The target was an XRE family transcriptional regulator from Alteromonadales, possibly a single domain of it: MQVKSFFTERLKQARQSMKISQKDLGIKIGIDPGSASGRMNHYETGRHMPDIAILKKMATELNVPVNYFFCESEESATLACLIDKLDENGKRKLIQLLQAK

The starting binder was a 124-residue nanobody: QVQLQESGGGLVQAGESLRLSCAASGGTSSLYAMGWFRQAPGKEREFVASIQLSLGWTYAMDFVKGRFTISRDNSKNTLYLQMNSLKPEDTAVYYCAATEGIRFILSESDADYWGQGTQVTVSS

Here is the predicted structure of the unmutated complex.
């Protein structure tokens, strides 16, 4: 599976779960309303890869960590989202738990 | 040994609402996704909606978009399908399904467990 197919699948999954259109997501991350639908479709079909600034805005708007977009497995993608919900103390405790193994 | 039991099906008139329930029992802590499928007479069973249980993310097919809402009751291990603005085309046997695999969207081939189905009939 190519990096583009991971990104496109993850973007679509998160967007669809949030119940927002490609156009609405594009507008929310600052793309001009006249081009938002087309540009978001190009991201979701893999014709264009967004730059880091756009990725960060997508992550914020979709309430996912940036690394979610590049998780190859469903397990890794789920784990990335769960870890992101932890505060720093929770993340520290998880690190300690994994180190003890 | 997970068991799924659907309820709430029946006969309704077009435009009315119906709420389906799926009670899960027997080792439900191993489930990571649940969903609803339907099969109309003479047609293949098709995906309706699913929920990823770890994150609470939900998905539904376009043909039910805005009309059906999948949800769960965390305290009762019960999955729901709220069906609003029902149409005769929604007439089908509705099946609850679940998987022990981690999936964002439950596919028919990934389902490990199935209920017996509940009939929904929408008259014009």
């Amino acid at each position: 599976m190519q990096v583009k197919s991971f990104f496109t699948e993850r973007l679509k999954q998160a967007r669809q779960s949030m119940k927002i259109s490609q156009k609405d997501l594009g507008i929310k991350i600052g793309i001009d309303p006249g081009s938002a639908s087309g540009r978001m479709n190009h991201y979701e079909t893999g014709r264009h890869m967004p730059d880091i600034a756009i990725l960060k805005k997508m992550a914020t708007e979709l309430n996912v960590p940036v690394n979610y977009f590049f998780c190859e497995s469903e397990e890794s993608a789920t784990l990335a989202c769960l870890i992101d919900k932890l505060d720093e103390n929770g993340k520290r405790k998880l690190i300690q738990l994994l180190q003890a193994k | 040994q997970v068991q799924l039991q659907e309820s709430g099906g029946g006969l309704v008139q077009a435009g009315e609402s119906l709420r389906l329930s799926c009670a899960a029992s027997g080792g439900t802590s191993s489930l990571y996704a649940m969903g609803w499928f339907r099969q109309a007479p003479g047609k293949e069973r098709e995906f309706v909606a699913s929920i990823q249980l770890s994150l609470g993310w939900t998905y539904a097919m376009d043909f039910v978009k805005g009309r059906f809402t999948i949800s769960r009751d965390n305290s009762k291990n019960t999955l729901y399908l709220q069906m609003n603005s029902l149409k005769p085309e929604d007439t089908a046997v509705y099946y609850c399904a679940a998987t022990e695999g981690i999936r964002f969207i439950l596919s028919e081939s990934d389902a490990d467990y199935w209920g017996q189905g509940t009939q929904v009939t929408v008259s014009s």

The site was mostly helical, taking in target Q13, A14, Q16, S17, Y68, E74, E75, A77, T78, C81, L82 and K85, with K19 and V64 in loops. The nanobody met it with CDR2 and CDR3. Numbering here runs sequentially along each chain, with no antibody scheme.

All structures and binding effects are model predictions, so experiments might show something different. Each variant carried one substitution in the binder and was compared with the incumbent, the best design up to that point.

## I105V

We began in CDR3, where binder I105 had no steady contact with the target. Under I105V, predicted affinity held about steady. Valine made no lasting contact either, so the lost methyl group probably mattered little. The starting design remained the incumbent.

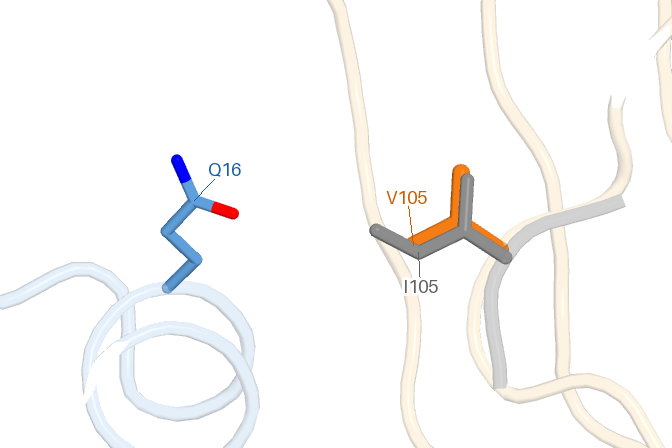
I105V near target Q16, with the old side chain in gray, the new one in orange and target residues in blue. In every panel, a dashed line is a polar contact in that particular model; the text counts only contacts that most of the models share.

## W57L

In CDR2, W57 lay against target A14, S17, V64, Y68 and C81. Introducing W57L sharply lowered predicted affinity. The variant had no reliable placement on the target and was dropped. Leucine probably could not cover the broad patch that tryptophan's fused rings had spanned.

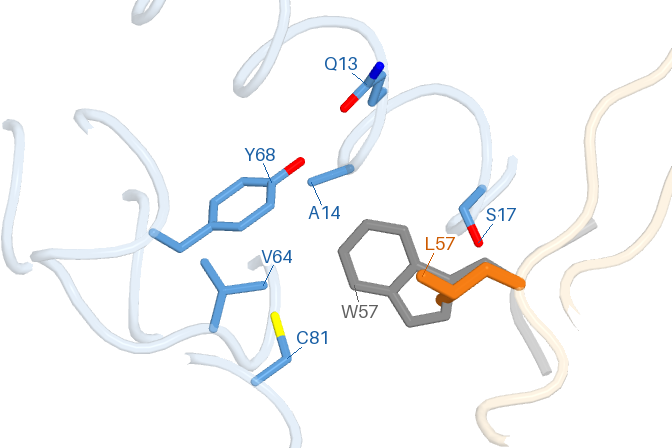
W57L, overlaid on the earlier pose, with target A14, S17, V64, Y68 and C81.

## I105L

Back at I105, which had no stable target partner, leucine moved the side chain's branch point. Basically, I105L pushed predicted binding far downward. No convincing complex emerged, a result the contacts did not explain, and isoleucine stayed.

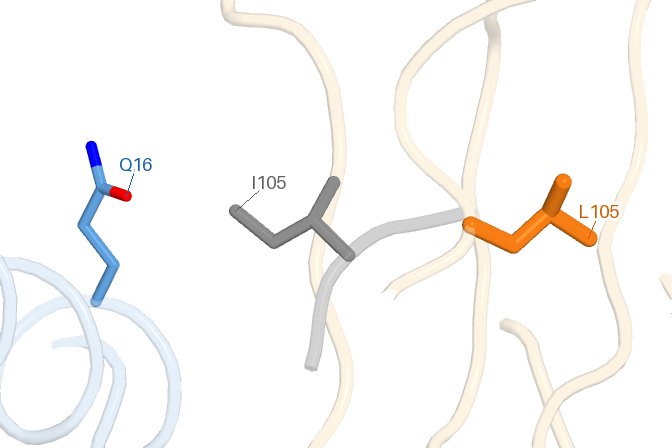
I105L, overlaid on the earlier pose, near target Q16.

## S54N

S54 in CDR2 only grazed target T78 and L82. The S54N variant was predicted to bind much worse. Its position on the target was uncertain, and it was set aside. A polar amide may have been poorly suited to the methyl groups of those target residues.

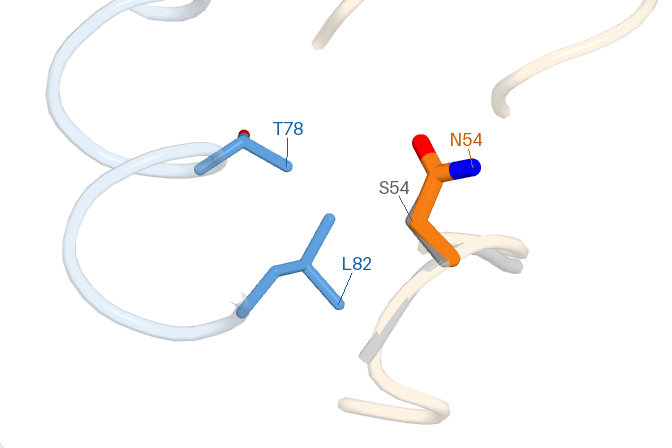
S54N with target T78 and L82.

## I102K

I102 in CDR3 rested against target E74 and E75, and lysine brought a positive charge to these acidic neighbors. Under I102K, predicted affinity fell steeply. No dependable pose was found, so isoleucine was retained. Perhaps packing against the glutamates' carbon stems mattered more than pairing with their charges.

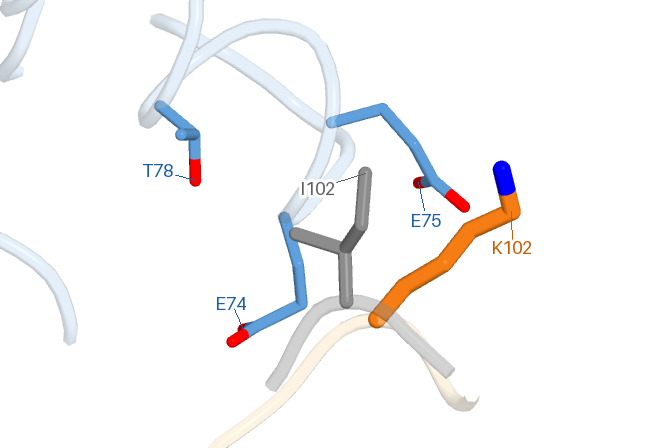
I102K, overlaid on the earlier pose, with target E74, E75 and T78.

## F104Y

F104 in CDR3 sat among target Q13, Y68, E74 and A77, its backbone hydrogen-bonded to E74. Introducing F104Y greatly reduced predicted affinity. The variant lacked a credible binding mode and was discarded. Tyrosine adds only a hydroxyl, which may have found neither room nor a partner.

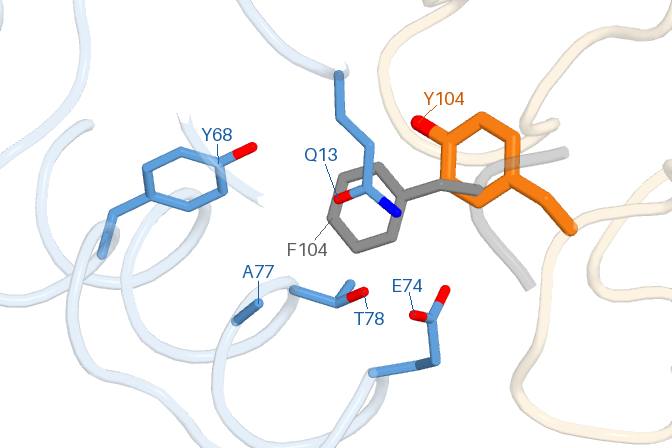
F104Y, overlaid on the earlier pose, with target Q13, Y68, E74 and A77.

## F104R

Next, arginine replaced the same ring, which lay against target Q13, Y68, E74 and A77. Basically, F104R drove predicted binding far down. With no trustworthy pose, it was not kept. Any attraction to E74 apparently could not make up for losing the ring's packing.

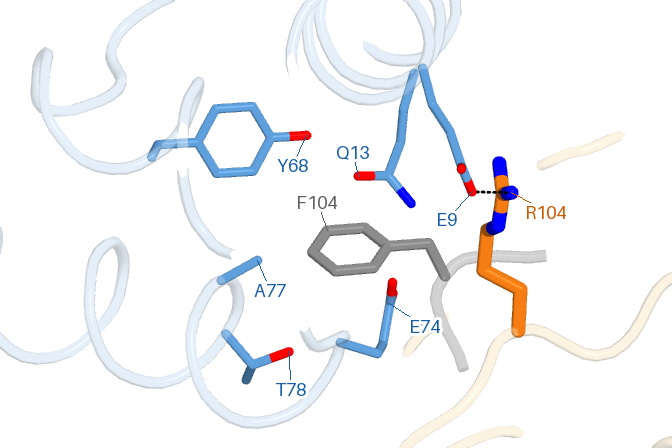
F104R with target E9, Q13, Y68, E74 and A77.

## I105K

Lysine then replaced I105, still without a steady target contact. The I105K variant was predicted to bind better, and it became the incumbent. K105 formed no persistent contact either, so direct interactions did not explain the gain. An effect on the loop or a longer-range attraction was possible, but neither was shown.

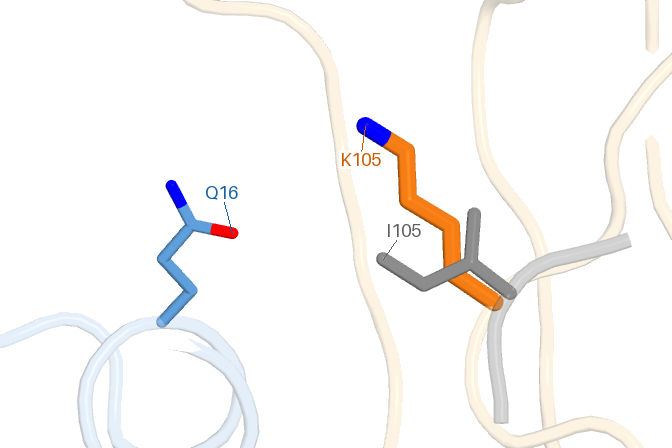
I105K near target Q16.

## W57R

In the new incumbent, W57 touched target Q13 as well as A14, S17, V64, Y68 and C81. Under W57R, predicted affinity dropped heavily. The binder could not be placed with confidence, and tryptophan stayed. A flexible, charged side chain was probably a poor match for this largely nonpolar patch.

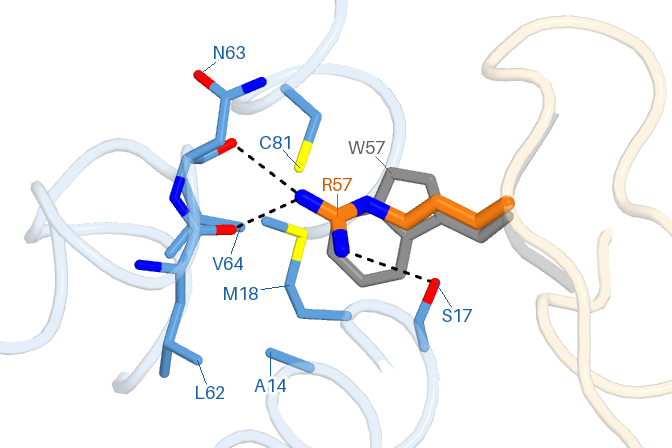
W57R with target A14, S17, M18, V64 and C81.

## F104L

F104 now contacted target T78 along with Q13, Y68, E74 and A77. Introducing F104L cut predicted affinity severely. No well-defined complex resulted, and the incumbent stood. Leucine kept the hydrophobic character, which suggested that the ring's size and flat shape also mattered.

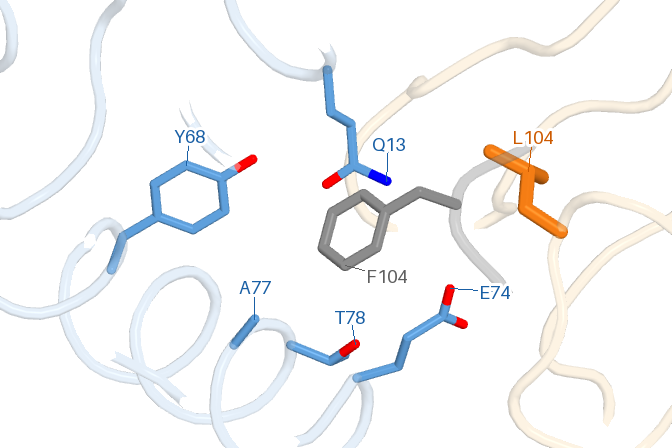
F104L with target Q13, Y68, E74, A77 and T78.

## S54L

We returned to S54, which just brushed target T78 and L82. Basically, S54L pushed predicted binding upward. L54 settled against T78, although binder I102 lost its contact with target E74. Leucine is similar in size to the asparagine tried earlier, so nonpolar packing was the likely benefit. The incumbent now carried S54L/I105K.

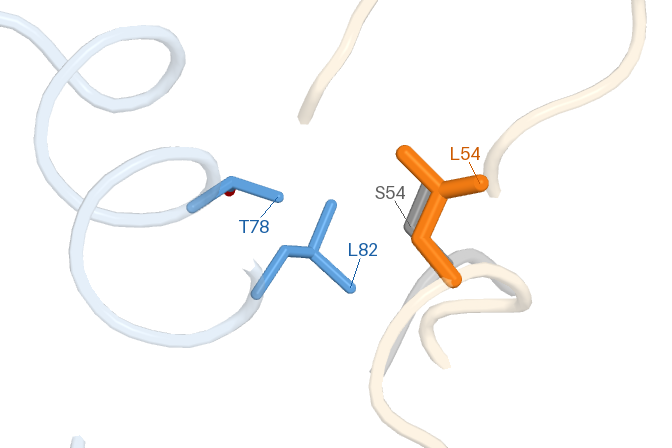
S54L with target T78 and L82.

## I102V

In this background, I102 leaned on target E75 and T78. The I102V variant was predicted to bind about as well. Valine kept those contacts, suggesting that a slightly smaller branched, nonpolar side chain was enough. With no clear gain, the incumbent kept isoleucine.

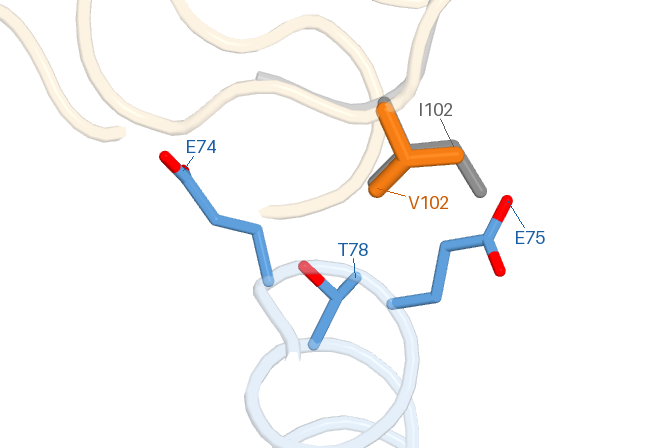
I102V with target E74, E75 and T78.

## F104R with L54 and K105

Arginine was tried again at F104, whose ring met target Q13, Y68, E74 and A77. Under F104R, predicted affinity again went far down. The pose was unreliable and the variant was dropped. The substitutions adopted elsewhere had apparently not eased the dependence on that ring.

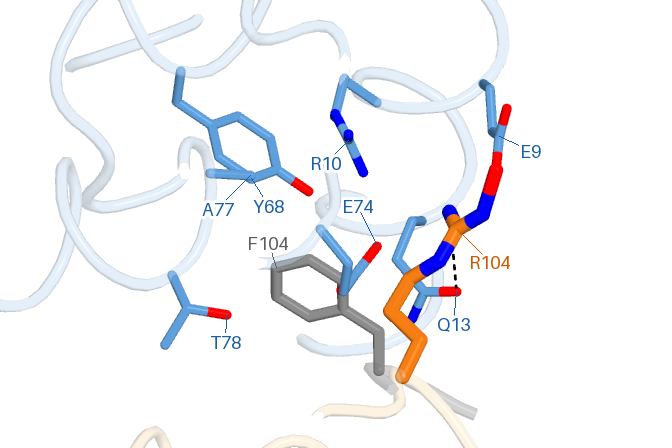
F104R with target E9, R10, Q13, Y68 and E74.

## Y59S

Y59 in CDR2 lay along target Q13, Q16 and S17 and hydrogen-bonded to the backbone of Q13. Introducing Y59S lowered predicted affinity. Serine made no steady contact, and binder T58 lost its backbone hydrogen bonds to target S17 and K19, although W57 picked up Q13. Tyrosine, which was retained, had probably helped hold its neighbor in place.

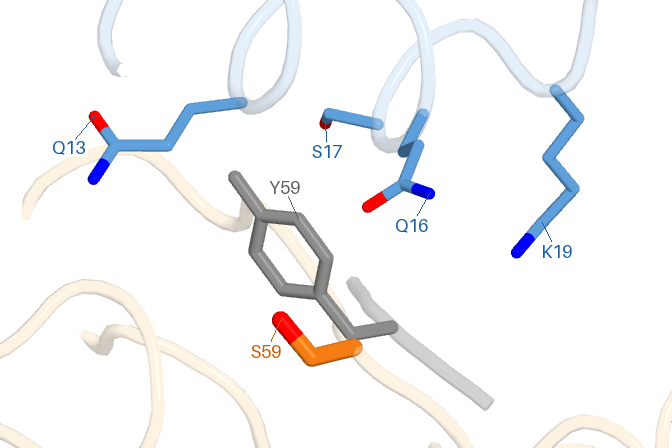
Y59S with target Q13, Q16, S17 and K19.

## Q52Y

Q52 in CDR2 formed a hydrogen bond with target T78. Basically, Q52Y sent predicted binding steeply downward. No settled arrangement emerged, so glutamine stayed. A bulky, rigid ring probably could not reproduce the geometry of that bond.

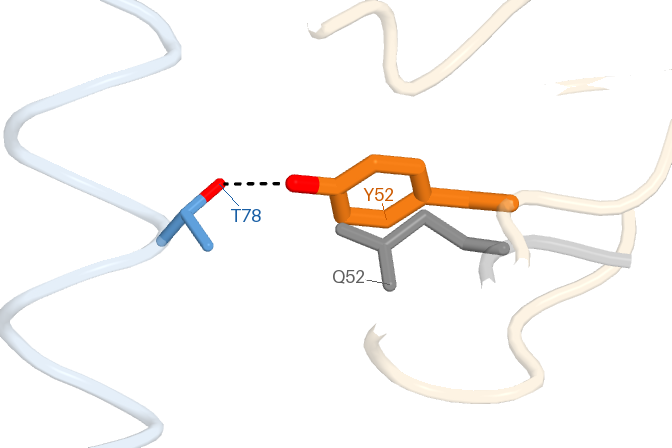
Q52Y with target T78.

## F104T

Threonine was next at F104, in place of the ring contacting target Q13, Y68, E74 and A77. The F104T variant was predicted to bind much worse and was not kept.

T104 still touched Q13, kept the backbone bond to E74 and added another hydrogen bond to it, while binder I102 regained E74. But the packing on Y68, E74 and A77 at position 104 was gone. So were binder T58's backbone bonds to target S17 and K19, and Y59's bond to Q13. Losing the ring seemed to loosen CDR2 as well, outweighing the new bond.

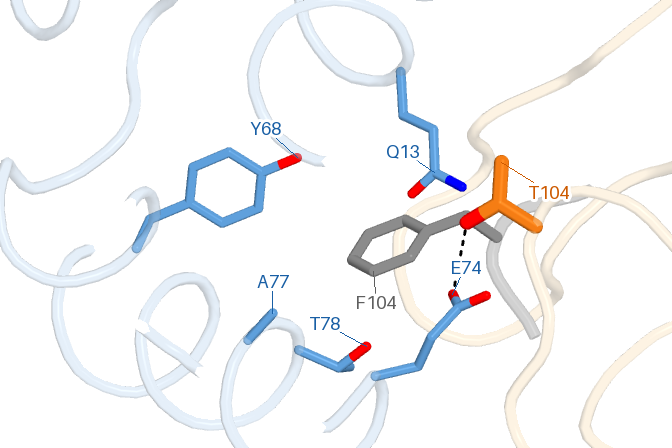
F104T with target Q13, Y68, E74 and A77.

## L55W

L55 in CDR2 nestled against target T78, C81 and L82. Under L55W, predicted affinity decreased sharply. The variant had no convincing pose and was discarded. Tryptophan may have been too large for this stretch of helix surface.

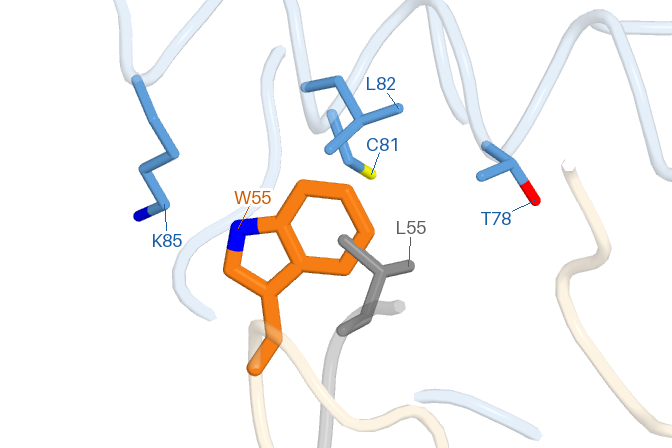
L55W with target T78, C81, L82 and K85.

## W57Y

Tyrosine offered a different aromatic group at W57, over target A14, S17, V64, Y68 and C81. Introducing W57Y reduced predicted affinity by a wide margin. The binding mode was uncertain, and tryptophan remained. Taken with leucine and arginine, this suggested that the patch needed the breadth and shape of the indole.

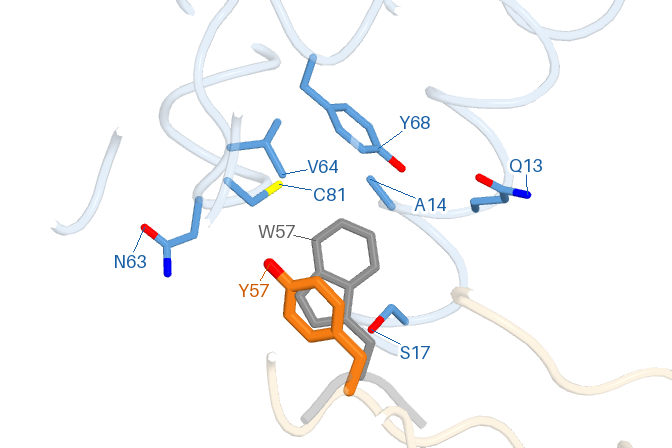
W57Y with target A14, S17, V64, Y68 and C81.

## L55F

Phenylalanine then replaced L55, against target T78, C81 and L82. Basically, L55F pushed predicted binding a long way down. No reliable complex was obtained, and the incumbent stood. As with tryptophan, a rigid ring probably fitted poorly where a branched aliphatic side chain had sat.

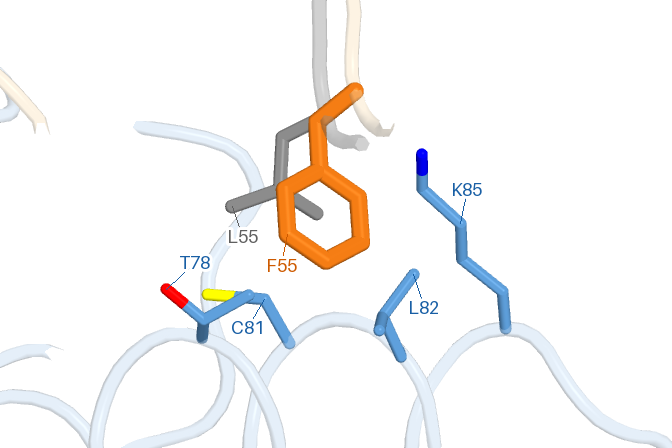
L55F, overlaid on the earlier pose, with target T78, C81, L82 and K85.

## The resulting design

The best design overall was S54L/I105K: QVQLQESGGGLVQAGESLRLSCAASGGTSSLYAMGWFRQAPGKEREFVASIQLLLGWTYAMDFVKGRFTISRDNSKNTLYLQMNSLKPEDTAVYYCAATEGIRFKLSESDADYWGQGTQVTVSS

It was predicted to bind better than the starting nanobody, with moderate confidence in the modelled interface.

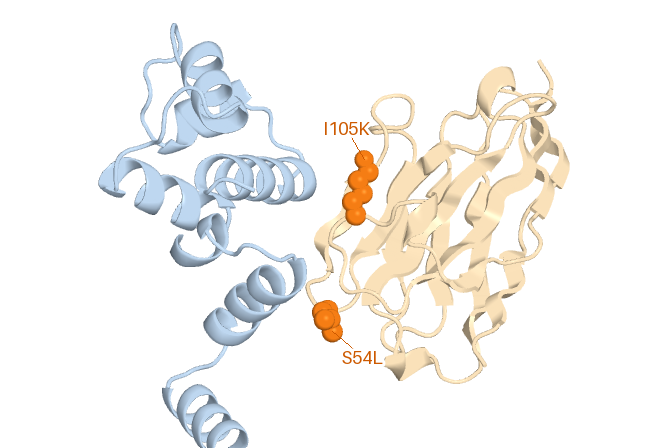
The final complex, with the target in pale blue, the binder in pale orange and the side chains that differ from the start as orange spheres.

So what did this target want? The predictions favored close-fitting aromatic anchors in the binder: tryptophan at 57, over target A14, S17, V64, Y68 and C81, and phenylalanine at 104, among target Q13, Y68, E74 and A77. Every replacement tried at either position was heavily penalized, even by another aromatic residue.

Around target T78, they favored aliphatic side chains: leucine at binder positions 54 and 55, and isoleucine or valine at 102. Hydrogen bonds completed the modelled interface, from binder Q52 to target T78, from Y59 to the Q13 backbone, and from T58, which was never varied, to S17 and K19. Lysine was preferred at binder position 105, for reasons the contacts did not reveal.

The predictions argued against rings at binder positions 52 and 55, asparagine at 54, shrinking Y59 to serine, and leucine at 105. They also argued against trading packing for positive charge at 102 or 104, however inviting the target's nearby glutamates looked.